Substitutions in a minibinder against phosphonoacetate hydrolase

The target was phosphonoacetate hydrolase from Cetobacterium.

Target sequence: MSTKKYKEKLSRVGEFGKDLARRSKSKCELCGASKVKLVIYELPPIPKEPDFNNCIFICEECLNKLNNLNKIKENDLRFLENSIWSETPIIKATSISLLTIIKNKFPWAEDVLYNGYVEKQDLENSEKIIF

Starting binder: DEMEELAKKIVKEHGKSPEVLAEYIEEVLSKLDSEKEKYRFVNLMMEFARGYLSNDDMFTLREKALELLNQ

Structure prediction before any mutation:
Amino acid sequence: MSTKKYKEKLSRVGEFGKDLARRSKSKCELCGASKVKLVIYELPPIPKEPDFNNCIFICEECLNKLNNLNKIKENDLRFLENSIWSETPIIKATSISLLTIIKNKFPWAEDVLYNGYVEKQDLENSEKIIF
Amino acid sequence: DEMEELAKKIVKEHGKSPEVLAEYIEEVLSKLDSEKEKYRFVNLMMEFARGYLSNDDMFTLREKALELLNQ
């Protein structure tokens, strides 16, 4: 992808910012932090064409955690206990995906998945995300 | 389940090389009929590989796996 095409794609994703701020109520969609800088995170695999429904709006702390999943400590992702209940389908799917990644390392994550009433569609949505 | 045990076994035996893991991903994906099964298997491989690979090697594995899924 050329530098010009890449910058044009970033600009188009950036246009989602107002709608993501509205959807998130200006809070991190994972940890719920308010009054912090929020960034648009495109869930992998990143689609060729920008897709609003493949974006989450998260704080820099959560972004750093997603970029360093190998180094996640037991309590780093505890907010997933709350975000698994999100009414926003992509946030619920993201939460299920992350919990599935860490459940063998942290037993609390498996408990959250069990108690979260994950439906078939929620599971299928989560399986499309490849961290 | 059967897919999960396969992924766990492959990673346990070969989890120090993202290139070798990607070769196994390619082989298994060629035998799967649905995109849902392909995504599930890739996610299982990534899950178990995270216990063995560095962050850089995980990035390499993910990029290779995404190329294979896009075929």

All structures and binding effects described here were predicted by computation, not measured in a laboratory.

Trial 1 made the substitutions E47W and R62M in the starting binder, which served as the first parent. Once both were made, the binder was predicted to grip the target far more loosely. In the parent, E47 on helix 3 hydrogen-bonded to target N104, and R62 on helix 4 lay against target P44 and I130. The variant could not be placed reliably on the target, so neither hydrophobic replacement could be singled out as the cause. The parent was kept.

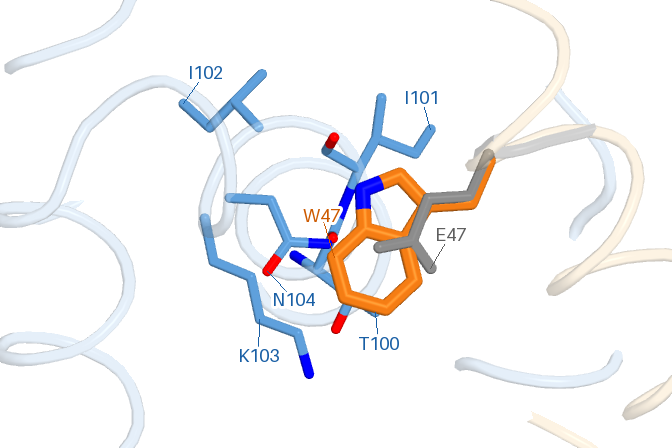
E47W laid onto the parent's pose near target I101 and N104, with the old side chain gray, the new one orange and target residues blue. Throughout, dashed lines are the polar contacts of just the one model drawn; only those that persist from model to model count as bonds in the text.

Trial 2 paired R62L with L69Y, both on helix 4. Compared with the parent, predicted binding was far weaker, and the pair was dropped. Binder L69 had only grazed target I130, while R62 had rested on target P44 and I130. A shorter side chain at 62 or a bulky ring at 69 might have spoiled the fit, but there was no dependable bound structure to show which.

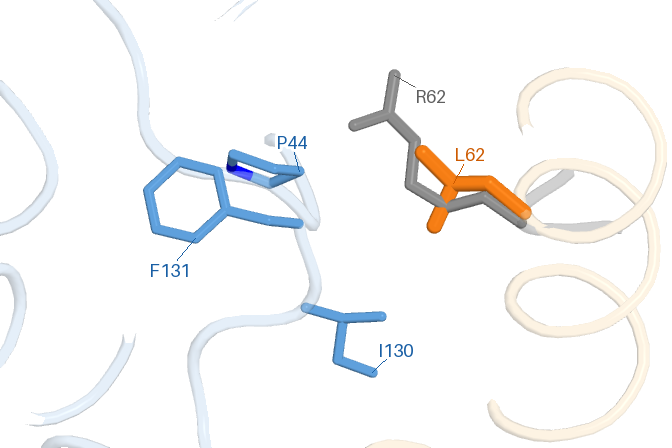
R62L laid onto the parent's pose, with target P44, I130 and F131.

In trial 3, adding E47Y alone was expected to weaken binding, and the parent stayed. Tyrosine traded the hydrogen bond to target N104 for packing against target I101, and the backbone of binder L53 lost its hydrogen bond to target N70. Accommodating the ring may have shifted the binder, so that a local hydrophobic gain cost a polar contact elsewhere.

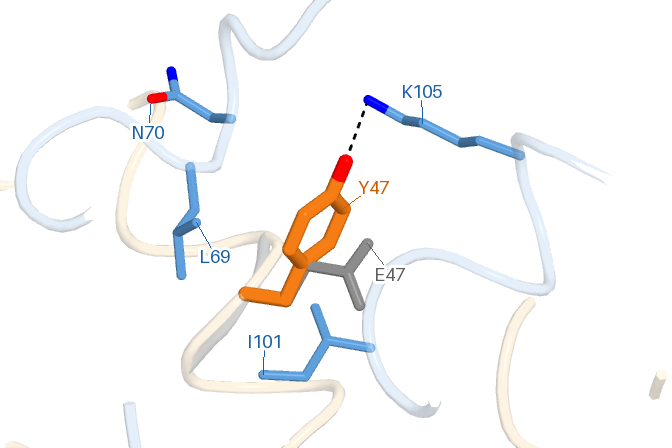
E47Y with the parent laid onto the new pose, near target L69, N70, I101 and K105.

Trial 4 made R50G on helix 3, and recognition of the target was predicted to deteriorate sharply. The arginine had packed against target L69, N70 and I101 and hydrogen-bonded to the backbone of target F131, linking separate stretches of the chain. Glycine has no side chain to do this and also tends to loosen helices. No convincing complex emerged, and R50 was retained.

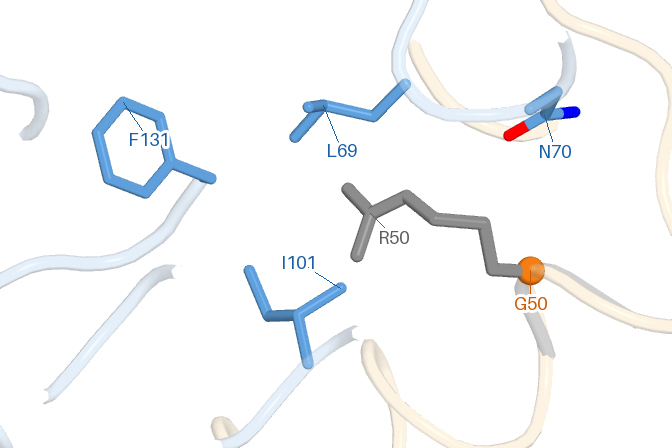
R50G laid onto the parent's pose, with target L69, N70, I101 and F131.

Trial 5 combined N43L and M58H. With both in place, the modelled grip was far looser than the parent's, and neither was kept. N43 on helix 3 had hydrogen-bonded to the backbone of target E127 and I129, whereas M58 on helix 4 only brushed target N70. Leucine is close to asparagine in size but its side chain cannot form hydrogen bonds. That made N43L a plausible cause, although the pairing and an uncertain binding position left the matter open.

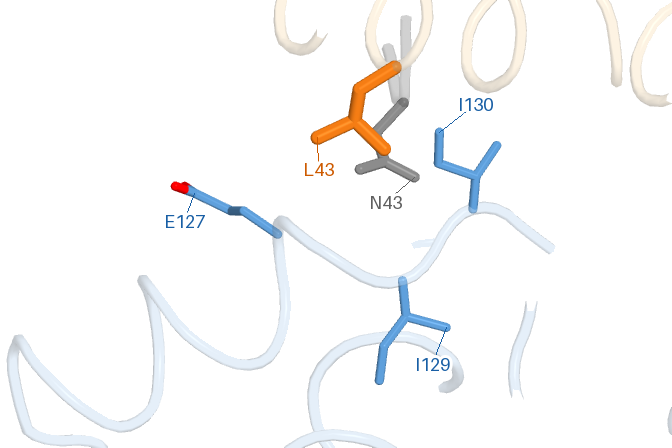
N43L beside target E127, I129 and I130.

Trial 6 set R62Q against the parent, and predicted binding was far stronger. Where arginine had packed against target P44 and I130, glutamine hydrogen-bonded to the backbone of target I130 and F131. Its shorter, neutral side chain, able to both donate and accept hydrogen bonds, seemed to suit the end of the target chain. Binder N55 also exchanged a hydrogen bond to target N70 for one to the backbone of target N67, and binder F59 settled against that same N67. This variant became the parent.

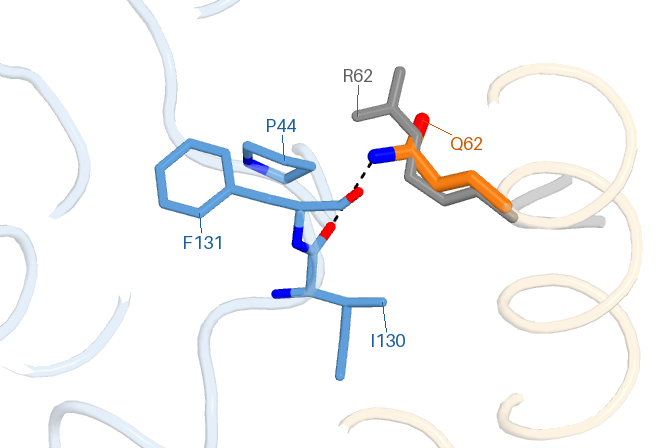
R62Q beside target P44, I130 and F131.

In trial 7, adding Q62M and L66F was expected to make binding much weaker, and both were discarded. Methionine removed the amide that had bonded to the target backbone, while phenylalanine added bulk where L66 on helix 4 already met target P45 and I130. The variant's placement was unreliable. Every variant with a hydrophobic residue at 62 had fared badly, but each also carried another substitution.

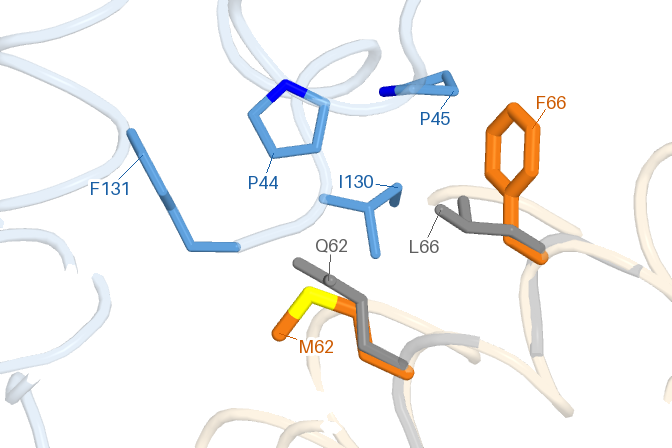
L66F and Q62M laid onto the parent's pose, with target P44, P45, I130 and F131.

Trial 8 introduced L32I and L66S, and recognition was predicted to improve. Binder position 32, in a loop, had no lasting target contact with either side chain. Serine at 66 still touched target P45 but no longer reached I130. Around it, binder Y39 shifted its packing from target I130 to P45, binder N43 gained contact with target I130, and Q62 with target P44. The smaller residue may have let the helices seat better, though its effect was not separated from that of L32I. Both were carried into the new parent.

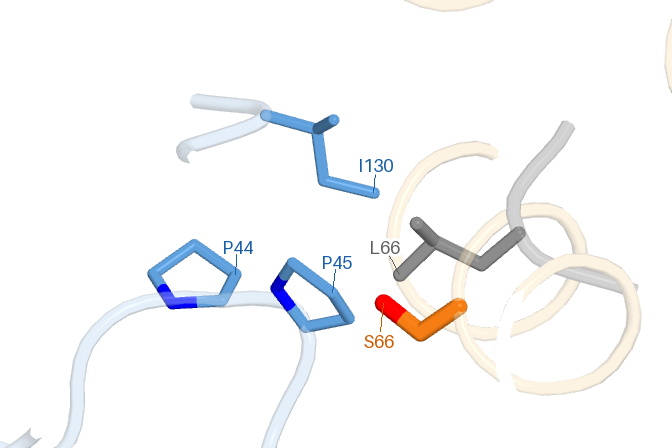
L66S beside target P44, P45 and I130.

Trial 9 made M46F and E47Q on helix 3. Once they were in, the binder was predicted to hold the target far more loosely, so the parent stood. Phenylalanine packed against target I130 and F131, which methionine had only skimmed, and position 47 stayed in marginal contact with target N104. Binder Y39 regained target I130, but binder N55 lost its packing against target N68, and binder L69 against target I130. The ring may have acted as a wedge, although a cost from removing the charge at 47 could not be excluded.

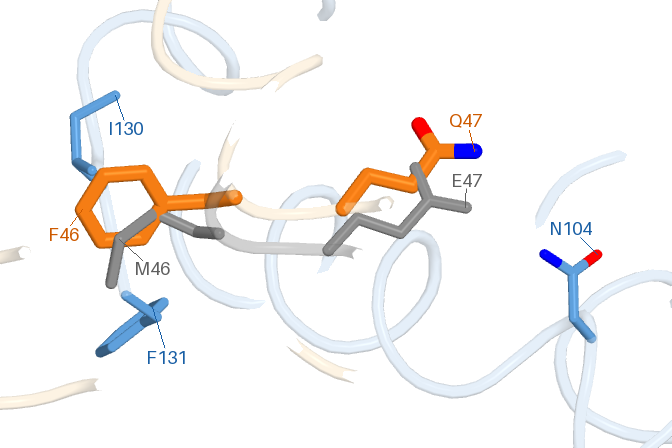
M46F and E47Q beside target N104, I130 and F131.

Trial 10 paired E47L with F59L. Relative to the parent, computed binding was stronger. Position 47 moved from a glancing contact with target N104 to an equally light one with target I101. On helix 4, F59 had by now no steady contact, whereas leucine packed against target N67. Binder M46 also closed onto target F131, and binder N55 gained a hydrogen bond to the backbone of target L69 and packing against target N70. Either a better fit at 59 or a nonpolar neighbor for target I101 could have helped. The pair entered the parent together.

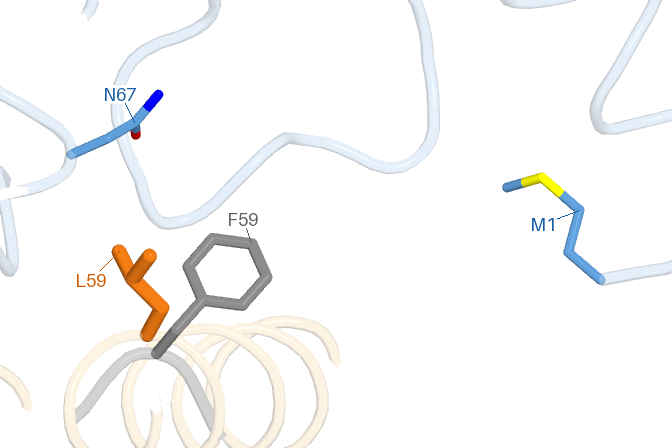
F59L beside target M1 and N67.

In trial 11, adding K36R on helix 3 was expected to leave binding about the same. Lysine had hardly reached target E124 and E127 in this parent, and arginine formed a salt bridge with the latter. Such charge pairs compete with water, which may explain why the new contact brought no clear benefit. K36 stayed.

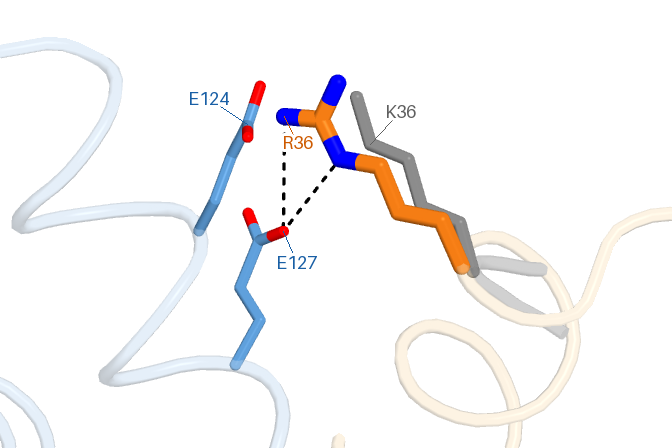
K36R beside target E124 and E127.

Trial 12 made L53A and N55H, and modelled recognition deteriorated. Alanine in the binder's loop preserved the hydrogen bond to target N70, which came from the backbone. Histidine on helix 4 kept the bond to the backbone of target N67 and packed against target N67 and N68, but lacked asparagine's bonds to target N68 and the L69 backbone. Binder M46 also lost its packing against target F131. The thinner network at 55 was the likelier cause, though it was not isolated, and the parent was unchanged.

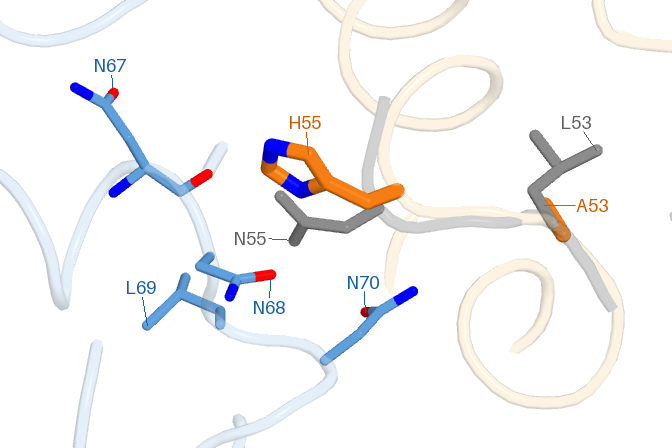
N55H and L53A beside target N67, N68, L69 and N70.

Once R50Q was made in trial 13, the binder was predicted to grip more loosely than the parent. Arginine had hydrogen-bonded to target N70 and the F131 backbone while packing against target L69 and N70. The shorter, uncharged glutamine scarcely reached any of them. Binder N55 also lost its bond to target L69 and its packing against target N70, suggesting that R50 helped hold that loop against the binder. The substitution was dropped.

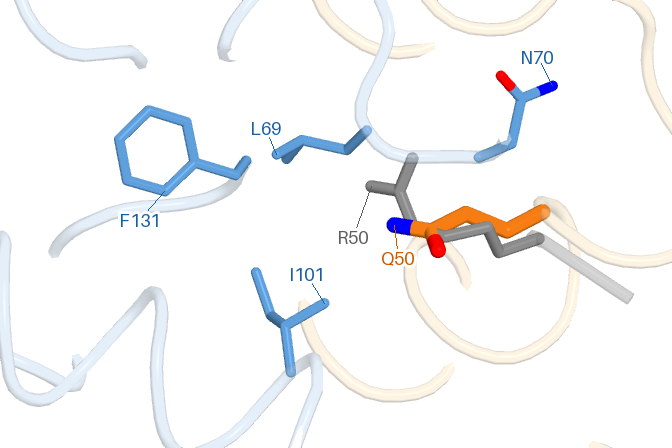
R50Q beside target L69, N70, I101 and F131.

Trial 14 compared the binder substitution L69P with the parent, and predicted binding was far weaker. Leucine had lain against target P45 and I130, while proline made no stable contact. Proline also lacks the backbone hydrogen that a helix uses, so it may have distorted the end of helix 4. Farther away, binder N43 lost its bond to target E127, and R50 gave up packing against target L69 and bonding to target N70, gaining a bond to the target N67 backbone. Leucine was retained.

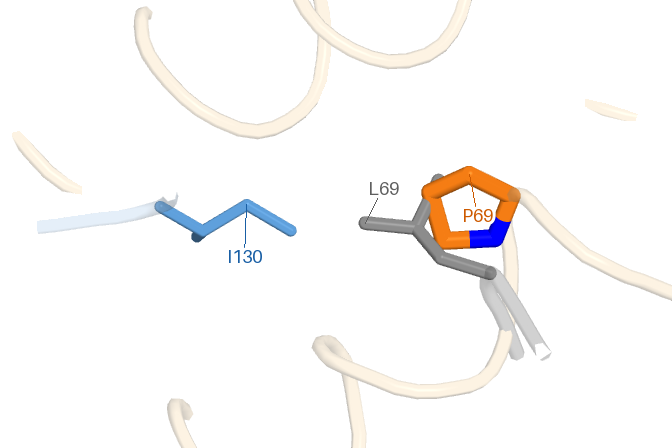
Binder L69P with the parent laid onto the new pose, near target I130.

In trial 15, adding A65G on helix 4 made no clear difference to expected binding. Alanine and glycine both lay at the fringe of target I130, so there was probably little contact to lose. Binder K36 gained a salt bridge with target E124 and R50 gained packing against target I101, without evident net benefit. The parent kept A65.

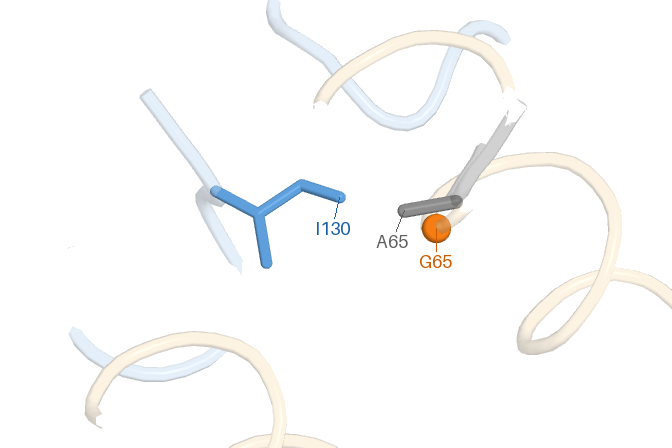
A65G beside target I130.

Trial 16 combined N43Q and A65I, and recognition was predicted to worsen. Glutamine, longer by one carbon, left the backbone of target E127 and I129 to bond with that of F131 and pack against target I101 and I130. Isoleucine at 65 found no steady partner. Binder K36 gained a salt bridge with target E127 and binder L47 reached target L69, but M46 lost its packing against target F131, and R50 its packing against target L69 and bond to target N70. The longer amide may have intruded on its neighbors' sites, though A65I could also have contributed. Neither was kept.

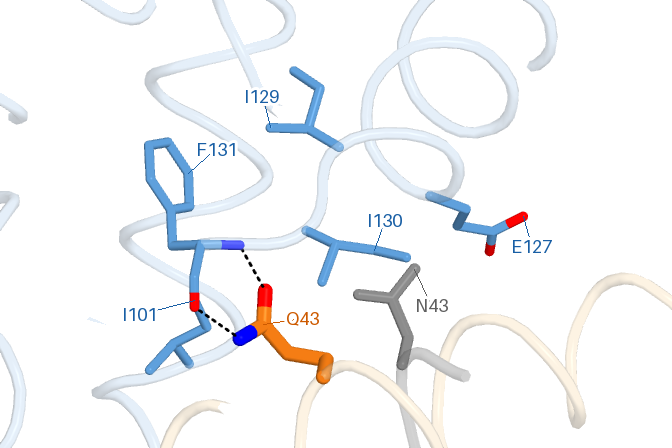
N43Q beside target I101, E127, I129, I130 and F131.

With R50V made in trial 17, the modelled grip was far looser than the parent's. Valine still touched target N70 but lost arginine's hydrogen bonds and its packing against target L69. Binder N55 again lost contacts with target L69 and N70, and new packing of binder L47 against target I101 did not make up for them. As with glycine and glutamine, the side chain seemed to lack the necessary reach and charge, and R50 stayed.

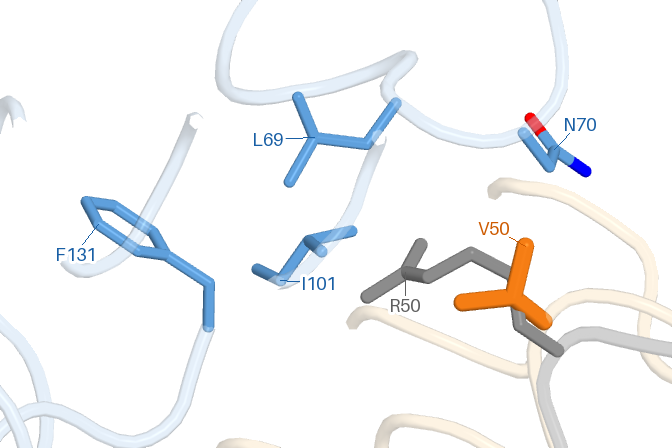
R50V beside target L69, N70, I101 and F131.

The best design overall was the parent established in trial 10, carrying L32I, E47L, F59L, R62Q and L66S. It was predicted to bind far better than the starting binder, and its interface was modelled with confidence.

Final binder: DEMEELAKKIVKEHGKSPEVLAEYIEEVLSKIDSEKEKYRFVNLMMLFARGYLSNDDMLTLQEKASELLNQ

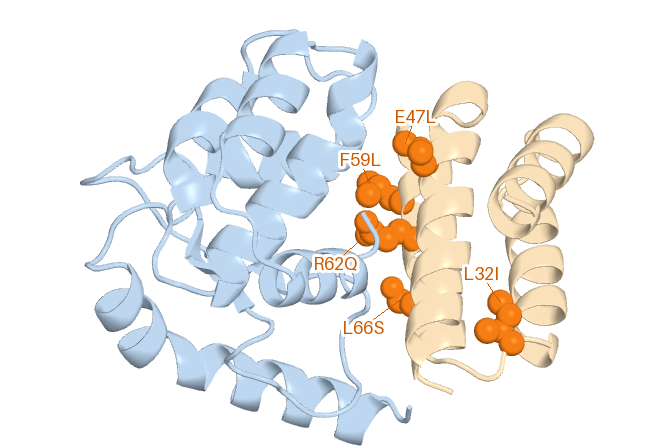
The final complex, with the target pale blue, the binder pale orange and the side chains that differ from the start as orange spheres.

For this target, the predictions favored a binder whose helices 3 and 4 joined the target's tail, E127 to F131, to its N67 to N70 segment, largely through hydrogen bonds to backbone. Arginine at binder position 50 spanned these regions and outperformed every replacement tried. Asparagines at binder 43 and 55 appeared well sized for the tail and the segment respectively. Glutamine at binder 62 gave the clearest gain from a lone substitution, although in the final model its steady contact was packing against target P44.

Around these polar residues, the predictions favored nonpolar packing by binder Y39, V42, M46 and L69 over target P45, I130 and F131, with binder N70 hydrogen-bonding to target I46 and K48. Leucines at binder 47 and 59 and a small serine at 66 were favored too, though only as parts of paired substitutions. The predictions argued against shortening R50, putting proline at binder 69 or placing tyrosine at 47. Less directly, they argued against replacing the amides at binder 43, 55 and 62 or adding aromatic bulk at 46, 66 and 69, and an extra salt bridge from binder 36 offered no clear advantage.